The starting design was a 94-residue minibinder modelled against bacterial 3-dehydroquinate dehydratase, which it met with several strands, a long loop and the beginning of a helix. All structures and binding outcomes described here were predicted computationally, and none was measured in an assay.

Target sequence: MKILVLNGPNLNLLGIREPEIYGKVSLEEIEKDLTGFAENQGVEIIFYQKNGEGELIDLIHRYYREIDGILINPGAYTHYSIALRDALLAVGKPAVEVHLSNLYKREEFRQHSVTAGACIGYIAGFGVDSYRLGLIALIDYLKRRDNDGASGKA

Starting binder sequence: GYIYETEKLRIPKPHFDKKEGIFYFAAEFEKDGLFLPLPVDFNVETEEVEPKPDYDDEFEDIPEFKKLEKEAEEYVLKEIEKFKEKLLELAKEQ

Here is the predicted structure of the unmutated complex.
């Protein structure tokens, strides 16, 4: 089982820029935690951060044939990237959207996710734990789908 | 992919609403290690550029991003003449 983990704009600054506001845990530490957890489950992680919308889409197109699922924090692209939503829909891989903060605590126009509709699930508001919880949910979904297929429902 | 690229500004391939004649895209502005995707509406008929600032979810309250937003809006409005012909050409191909 192989999962692509994508991170949108500025998430590379976690733990570096104003850590008293945004926390001290870096994206590198999140990657290490997710990779370690995934290895214990027999799961491989492919992990990227890109600022560009086109760069995130290019990664989805590059990896979709070799991965089983996508874990994505789209950052700012959450609220307006129709192109990122369409890329997720087009490759047809199960995806889980994650956020560090609870979007419903923000102003109304920041509460909408155009990308979440392309995902099987959405986890937000647990800080860095959103990543681990989203990964667990995605792995369990994929295992259940494979078991249902192996049971001869086809 | 990108239809326009400089050191400070990149314009991704936009979404076109054919009914309204409007392109939707996030102009990608970068300065001093900060990255700001700035949502922009471009009306093909009027050639009007409307920046619609919207910060990153995780960094929305950083004062540096608020300053960068105003600079990005001014820069996009200044640079529009260099890439709007590509947008107008793309609209004809739709």
């Amino acid at each position: 089982m192989k999962i692509l983990v994508l991170n949108g704009p500025n998430l590379n600054l976690l733990g570096i820029r104003e850590p008293e506001i945004y926390g001290k845990v870096s994206l590198e530490e999140i990657e290490k935690d997710l990779t370690g957890f995934a290895e214990n489950q027999g799961v491989e992680i492919i992990f990227y951060q890109k600022n560009g919308e086109g760069e995130l889409i290019d990664l989805i197109h590059r990896y979709y044939r070799e991965i089983d699922g996508i874990l994505i924090n789209p950052g700012a692209y959450t609220h307006y990237s129709i192109a990122l939503r369409d890329a997720l829909l087009a490759v047809g891989k199960p995806a889980v959207e994650v956020h560090l903060s609870n979007l419903y605590k923000r102003e109304e126009f920041r509460q909408h996710s155009v990308t979440a509709g392309a995902c099987i699930g959405y986890i937000a508001g647990f800080g860095v734990d959103s990543y681990r919880l989203g990964l667990i949910a995605l792995i369990d979904y994929l295992k259940r789908r494979d078991n249902d297929g192996a049971s001869g429902k086809a | 992919g990108y239809i326009y690229e400089t050191e400070k500004l990149r314009i991704p391939k936009p979404h076109f609403d054919k009914k309204e004649g409007i392109f939707y895209f996030a102009a990608e502005f970068e300065k001093d290690g900060l990255f700001l995707p700035l949502p922009v509406d471009f009306n093909v008929e009027t050639e009007e550029v409307e920046p619609k600032p919207d910060y990153d979810d995780e960094f929305e309250d950083i004062p540096e991003f608020k300053k960068l937003e105003k600079e990005a809006e001014e820069y996009v409005l200044k640079e529009i003449e260099k890439f709007k012909e590509k947008l107008l050409e793309l609209a004809k191909e739709q």

On the binder's fifth strand, F35 lay against target P9 and N51, while P37 and P39 rested on target Y80. The long loop reached target R106 and R110. Binder R10 and E64 formed salt bridges with target E55 and R17, respectively. This design served as the initial lead.

The first variant changed H to Y at position 15, E to L at position 58 and E to A at position 60, and predicted binding was stronger. On the third strand, the larger Y15 kept the contact with target I82 and also reached D86. In the loop, position 58 exchanged contacts with target L11, L100 and S101 for a backbone hydrogen bond to Y22, and position 60 lost its salt bridge to target R106. No single edit could be credited, and all were carried forward.

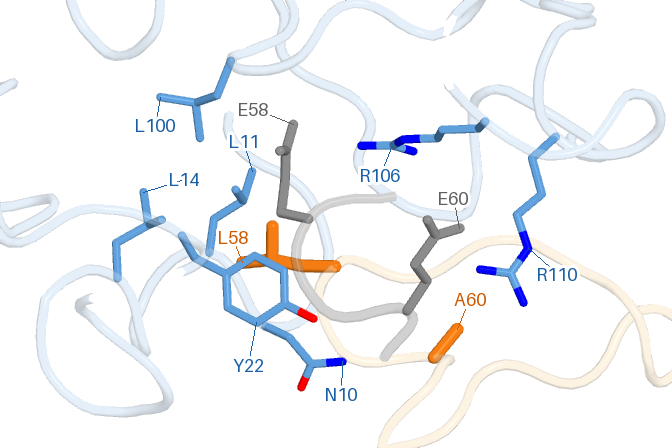
E to L at position 58 and E to A at position 60 near target Y22, L100 and R106, with old side chains gray, new ones orange and target residues blue. Throughout, dashed lines are the polar contacts of just the one model drawn; the discussion ignores those that don't recur across predictions.

A variant with P to A at position 39, K to G at position 52 and I to M at position 62 was predicted to bind less tightly than the current lead. A39 still touched target Y80, G52 lost a marginal contact with it, and M62 engaged target R17 and Y22 more fully than isoleucine had. Binder Y24 and F59 lost packing on target I82 and Y22, respectively, which may have offset that gain.

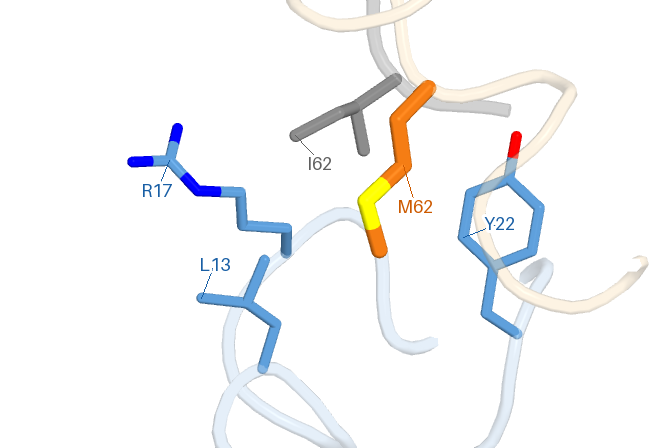
I to M at position 62 beside target L13, R17 and Y22, with the old binder laid onto the new pose.

The modelled complex suggested that P to A at position 39, made alone, loosened binding. Alanine remained against target Y80, but the binder shifted and its P37 lost packing on target P9 and Y77. Proline's rigid ring may therefore have helped position this stretch of the fifth strand.

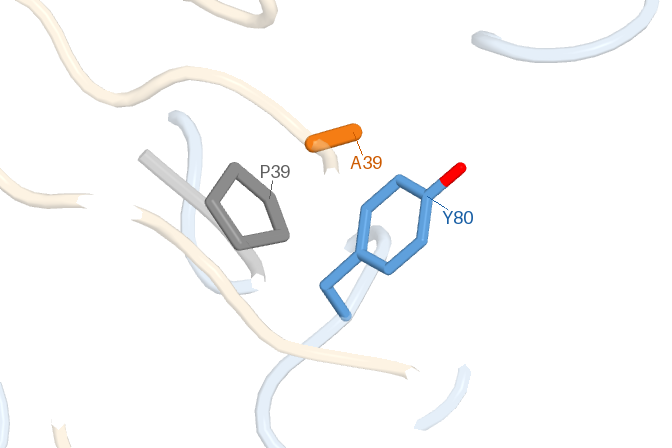
P to A at position 39 beside target Y80.

After G to S at position 1, L to D at position 34 and D to N at position 57, predicted binding was much weaker. In the current lead, the G1 backbone had hydrogen-bonded to target D58, L34 had grazed target R17, and D57 had rested on target A76. The variant could not be placed reliably, leaving the cause unresolved.

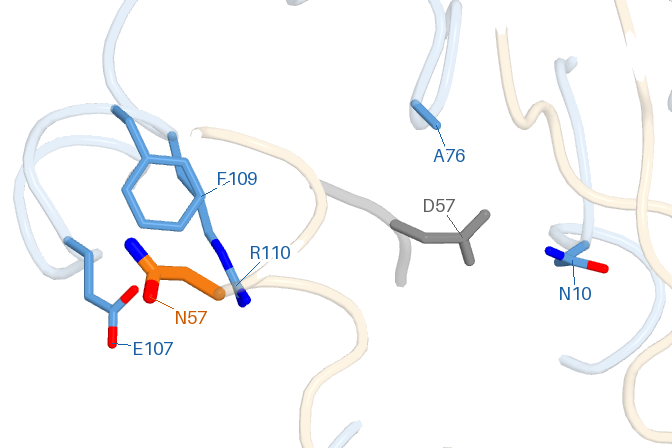
D to N at position 57 near target N10, A76 and R110, with the variant laid onto the earlier pose.

The complex carrying R to K at position 10, P to M at position 39 and F to L at position 59 was predicted to be less tight than the current lead's. Although still positive, K10 did not keep the salt bridge to target E55, perhaps for want of arginine's reach. M39 touched target Y77 as well as Y80, whereas L59 retained target N10 but lost L13, R17 and Y22. The binder also shifted, further obscuring each edit's share.

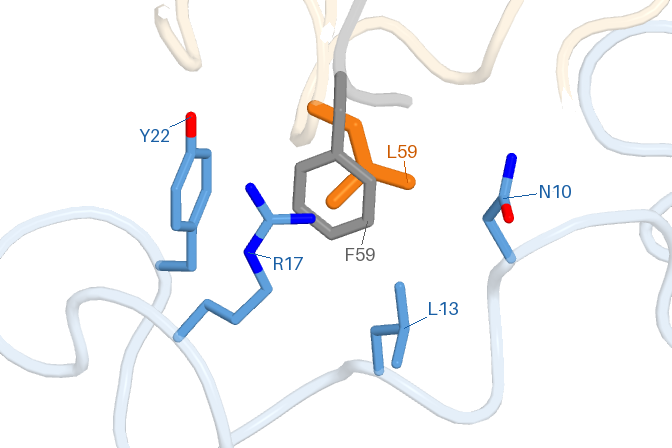
F to L at position 59 among target N10, L13, R17 and Y22.

Modelling indicated that E to D at position 69 loosened binding. This helix residue had made no persistent target contact, and the variant had no dependable placement, so contacts did not explain the result. Aspartate's lower helix propensity was one possible cause.

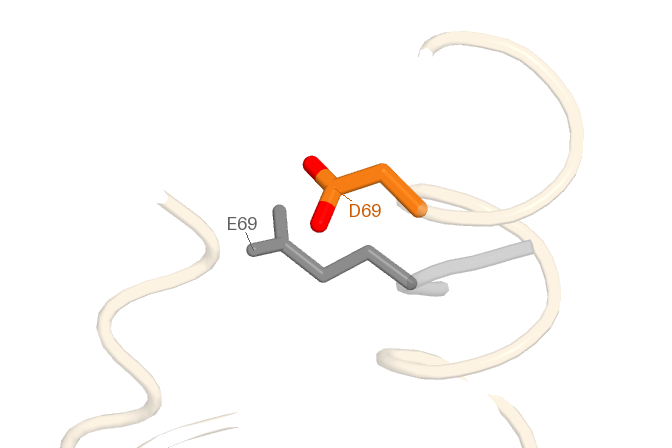
E to D at position 69, with no target residue close enough to draw.

Predicted binding after F to I at position 25, F to W at position 35 and I to V at position 62 was much weaker. F25 and I62 had only brushed the target, whereas F35 had fitted against target P9 and N51, its backbone hydrogen-bonded to N10. Tryptophan may have been too bulky there, but no reliable complex emerged to support this.

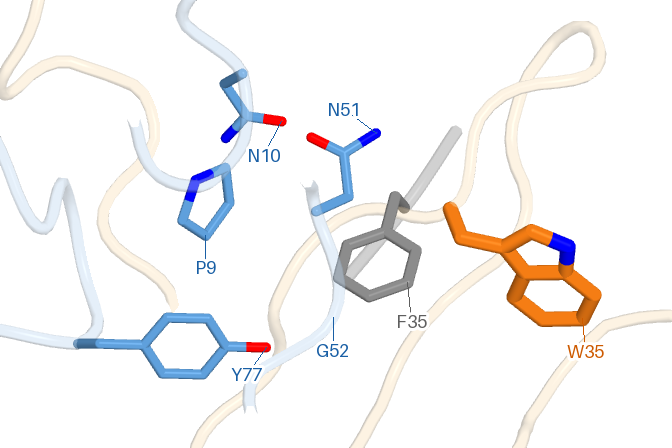
F to W at position 35 near target P9, N10 and N51.

The variant with only I to M at position 62 was predicted to bind far less tightly than the current lead. Isoleucine at this loop position had scarcely reached target R17, and with methionine the binder's placement became uncertain. So faint a contact did not account for so large a decline.

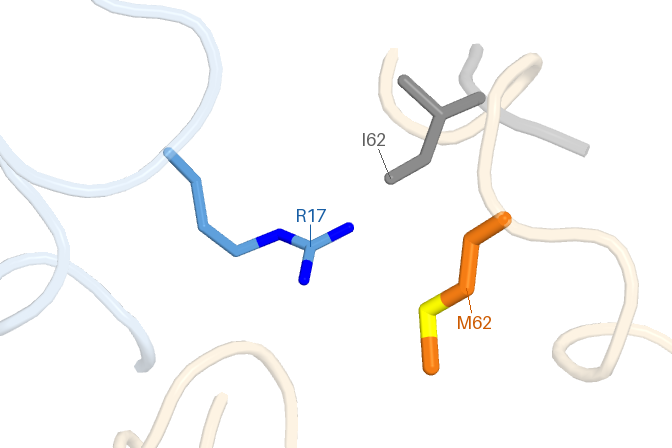
I to M at position 62 beside target R17, with the variant laid onto the earlier pose.

The calculation suggested that I to T at position 62 loosened binding relative to the current lead. Threonine kept isoleucine's branched shape in a smaller, more polar form. Its effect near target R17 could not be read, because the binding arrangement was again uncertain.

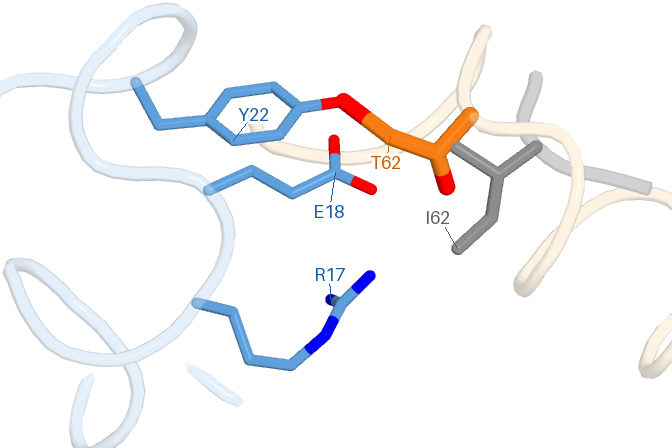
I to T at position 62 near target R17, E18 and Y22.

Binding after D to L at position 56 was predicted to be about the same. This loop residue traded packing on target H79 for a backbone hydrogen bond to R110, and binder Y55 gained a similar bond. The changes may have balanced, and the edit was not retained.

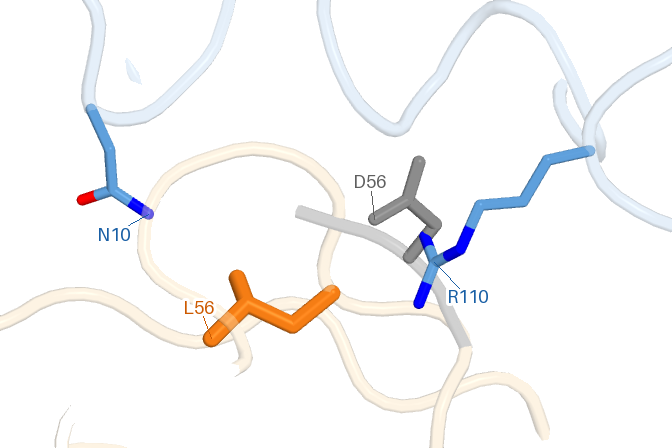
D to L at position 56 near target N10 and R110, with the old binder laid onto the new pose.

A variant combining K to G at position 52, F to T at position 59 and I to M at position 62 was predicted to bind far more tightly and became the current lead. G52 made no lasting contact, the small T59 kept only target N10 of phenylalanine's partners, and M62 settled against target R17. Elsewhere, binder Y2 gained a hydrogen bond to the target E55 backbone and binder A26 gained packing on target E53 and Y80, although other contacts with Y80 disappeared. The altered loop may have let the strands seat better. Since methionine alone had fared poorly, as had its combination with G52 and A39, the benefit appeared to depend on context.

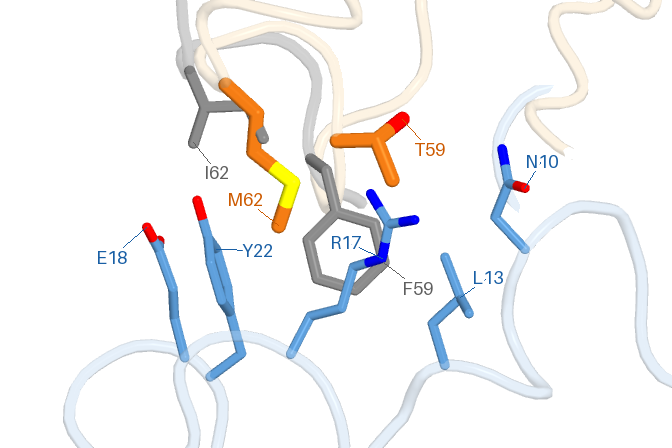
F to T at position 59 and I to M at position 62 near target N10, R17 and Y22.

The modelled complex suggested that P to V at position 37, D to E at position 56 and L to D at position 58 greatly loosened binding. V37 moved from target P9 and Y77 onto A76 and Y80, and E56 lost the hydrogen bond to target N10. Binder D58 left leucine's site at target N10, L14 and Y22 for polar contacts with target N73, S101 and R106. These apparently did not compensate for a shift that also separated binder G1 and Y2 from their partners.

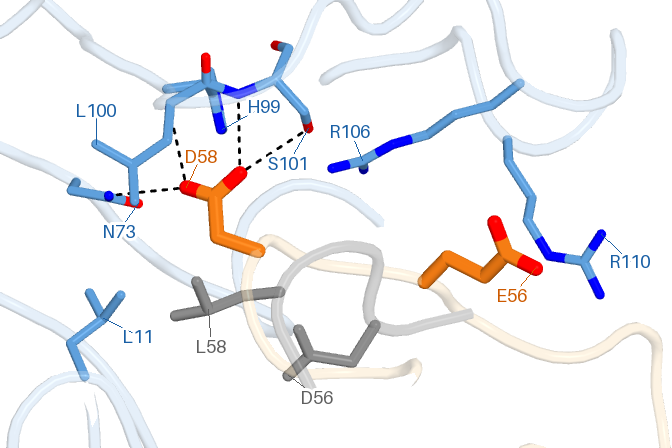
L to D at position 58 and D to E at position 56 near target N73, S101 and R106, with the old binder laid onto the new pose.

With P to A at position 39 applied to the current lead, predicted binding was much weaker. Alanine again preserved contact with target Y80, but binder P37 and Y55 lost backbone hydrogen bonds to target Y80 and R110, respectively. A penalty in both backgrounds suggested that proline's backbone constraint mattered beyond simple contact.

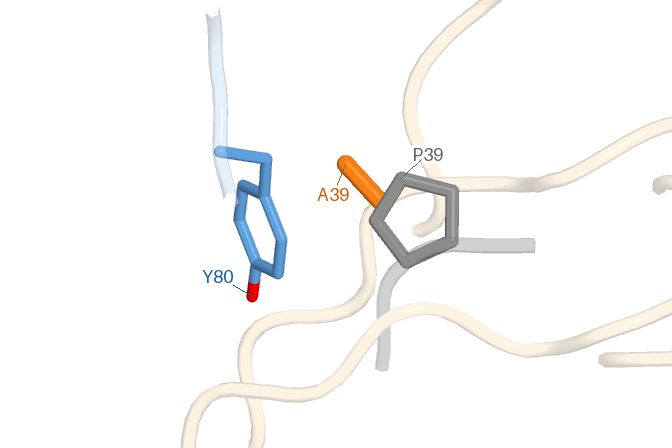
P to A at position 39 next to target Y80.

The variant with Y to F at position 4 was predicted to bind more tightly and became the current lead. Neither residue held a contact with the target from this first-strand position, so the interface did not explain the benefit of removing the hydroxyl. The backbone hydrogen bond from binder P37 to target Y80 was lost here too, implying that it was dispensable.

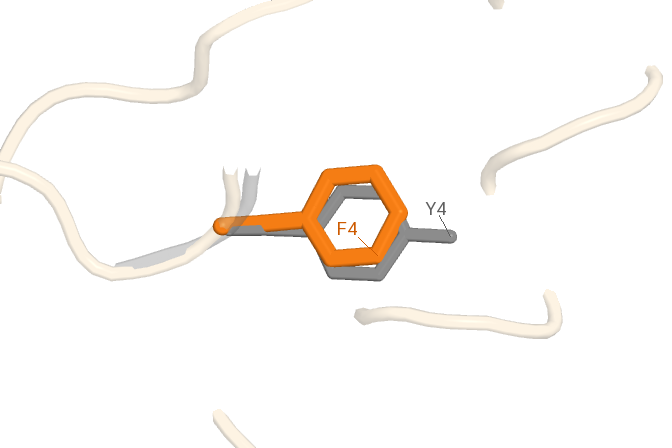
Y to F at position 4, with no target residue near enough to show.

Modelling suggested that F to R at position 25, Y to L at position 55 and D to N at position 57 greatly loosened binding. F25 had only skimmed target E53, but Y55 had nestled against target H79, Y80 and F109, and D57 had formed a salt bridge with target R106. Removing the loop's ring and charge was a plausible cause, although the variant could not be positioned with confidence.

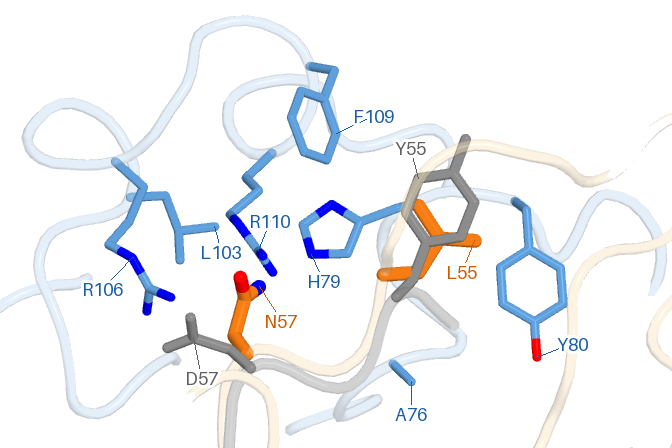
Y to L at position 55 and D to N at position 57 near target H79, Y80, R106 and F109.

After G to L at position 1, R to P at position 10 and E to Y at position 28, computed binding was much weaker. L1 lost the backbone hydrogen bond to target D58, and P10 lost the salt bridge to target E55. Y28 did not reproduce glutamate's hydrogen bonds to the target backbone at E53 and G54, and binder Y2 lost nearby bonds. Much of the polar attachment to this target helix thus seemed to have been undone.

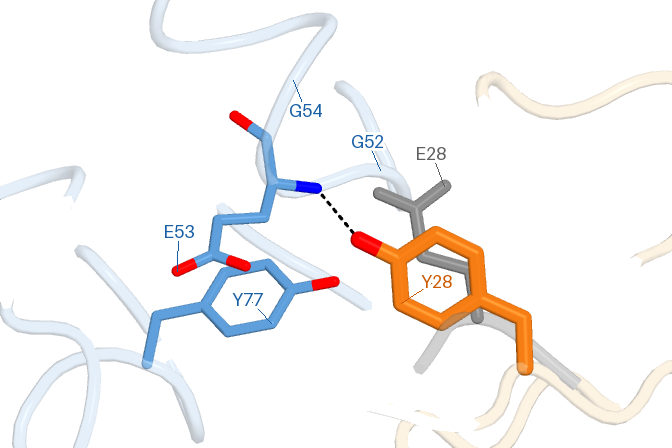
E to Y at position 28 beside target G52, E53, G54 and Y77.

A variant with P to E at position 12, Y to H at position 15 and E to D at position 28 was predicted to bind far less tightly than the current lead. E12 replaced packing on target E53 with a hydrogen bond to the G54 backbone, while H15 kept target I82 but lost A83 and D86. D28 no longer bonded to the target backbone, probably because aspartate was too short, though its share of the decline was not isolated.

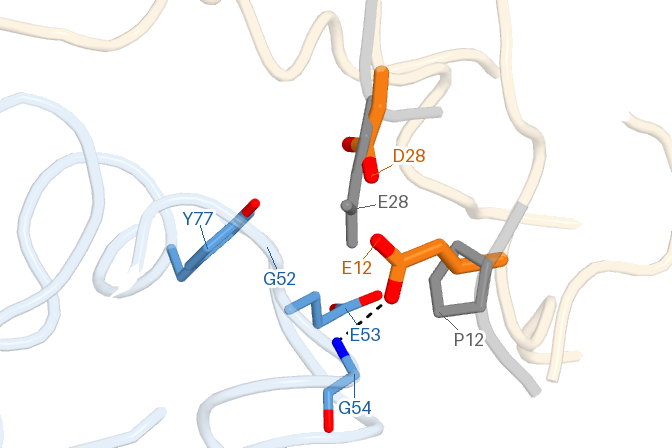
E to D at position 28 and P to E at position 12 near target G52, E53, G54 and Y77.

The calculation indicated that Y to H at position 15, A to I at position 26 and F to L at position 35 greatly loosened binding. Y15 had covered target I82, A83 and D86, A26 had sat against target E53, Y77 and Y80, and F35 against target P9 and N51. Crowding at position 26 or reduced aromatic packing could have contributed, but no trustworthy complex was available to distinguish them.

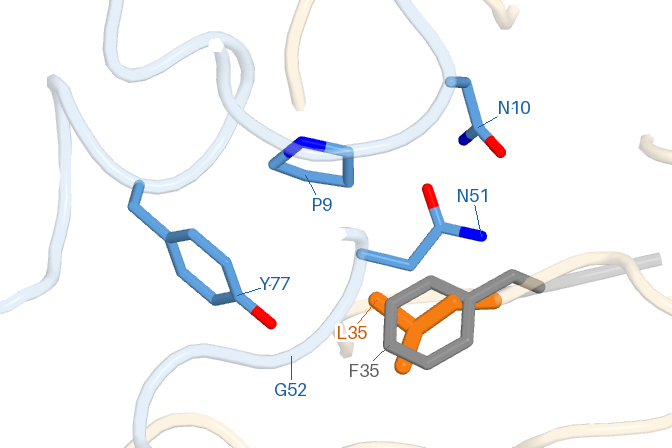
F to L at position 35 near target P9, N10 and N51.

The best design overall carried Y to F at position 4, H to Y at position 15, K to G at position 52, E to L at position 58, F to T at position 59, E to A at position 60 and I to M at position 62. Its interface was modelled with confidence, and its predicted binding was far stronger than that of the starting design.

Final binder sequence: GYIFETEKLRIPKPYFDKKEGIFYFAAEFEKDGLFLPLPVDFNVETEEVEPGPDYDDLTADMPEFKKLEKEAEEYVLKEIEKFKEKLLELAKEQ

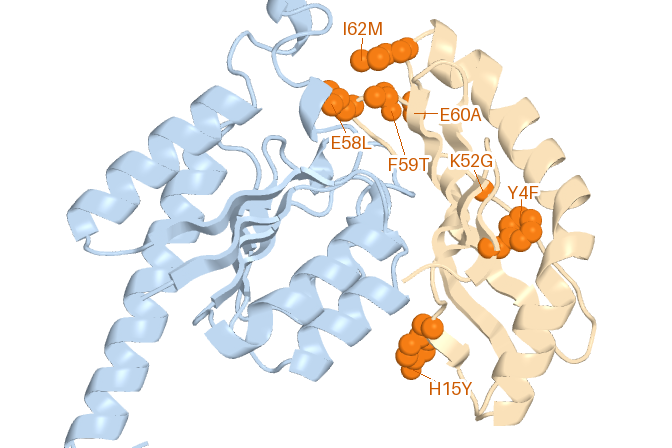
The whole final complex, with the target pale blue, the binder pale orange and side chains that differ from the start as orange spheres.

Taken together, the predictions favored a binder whose strands fitted closely around target P9, Y77 and Y80, with phenylalanine at position 35, prolines at 37 and 39 and a small residue at 26. Tyrosine at 15 covered the target helix around I82. The target helix beginning at E53 was met by polar groups, notably a full-length glutamate at 28, arginine at 10, tyrosine at 2 and the backbone of glycine at 1. In the binder's loop, the favored arrangement had an aromatic ring at 55, an acid at 57 facing target R106, leucine at 58 against target L14, and G52, T59 and M62 as a set.

The predictions disfavored alanine at 39, aspartate at 69 and methionine or threonine introduced alone at 62, and they favored phenylalanine over tyrosine at 4. Those preferences came from single edits. The others, including avoiding a resized side chain at 28 or 35, were inferred from contacts and combined edits and were less certain.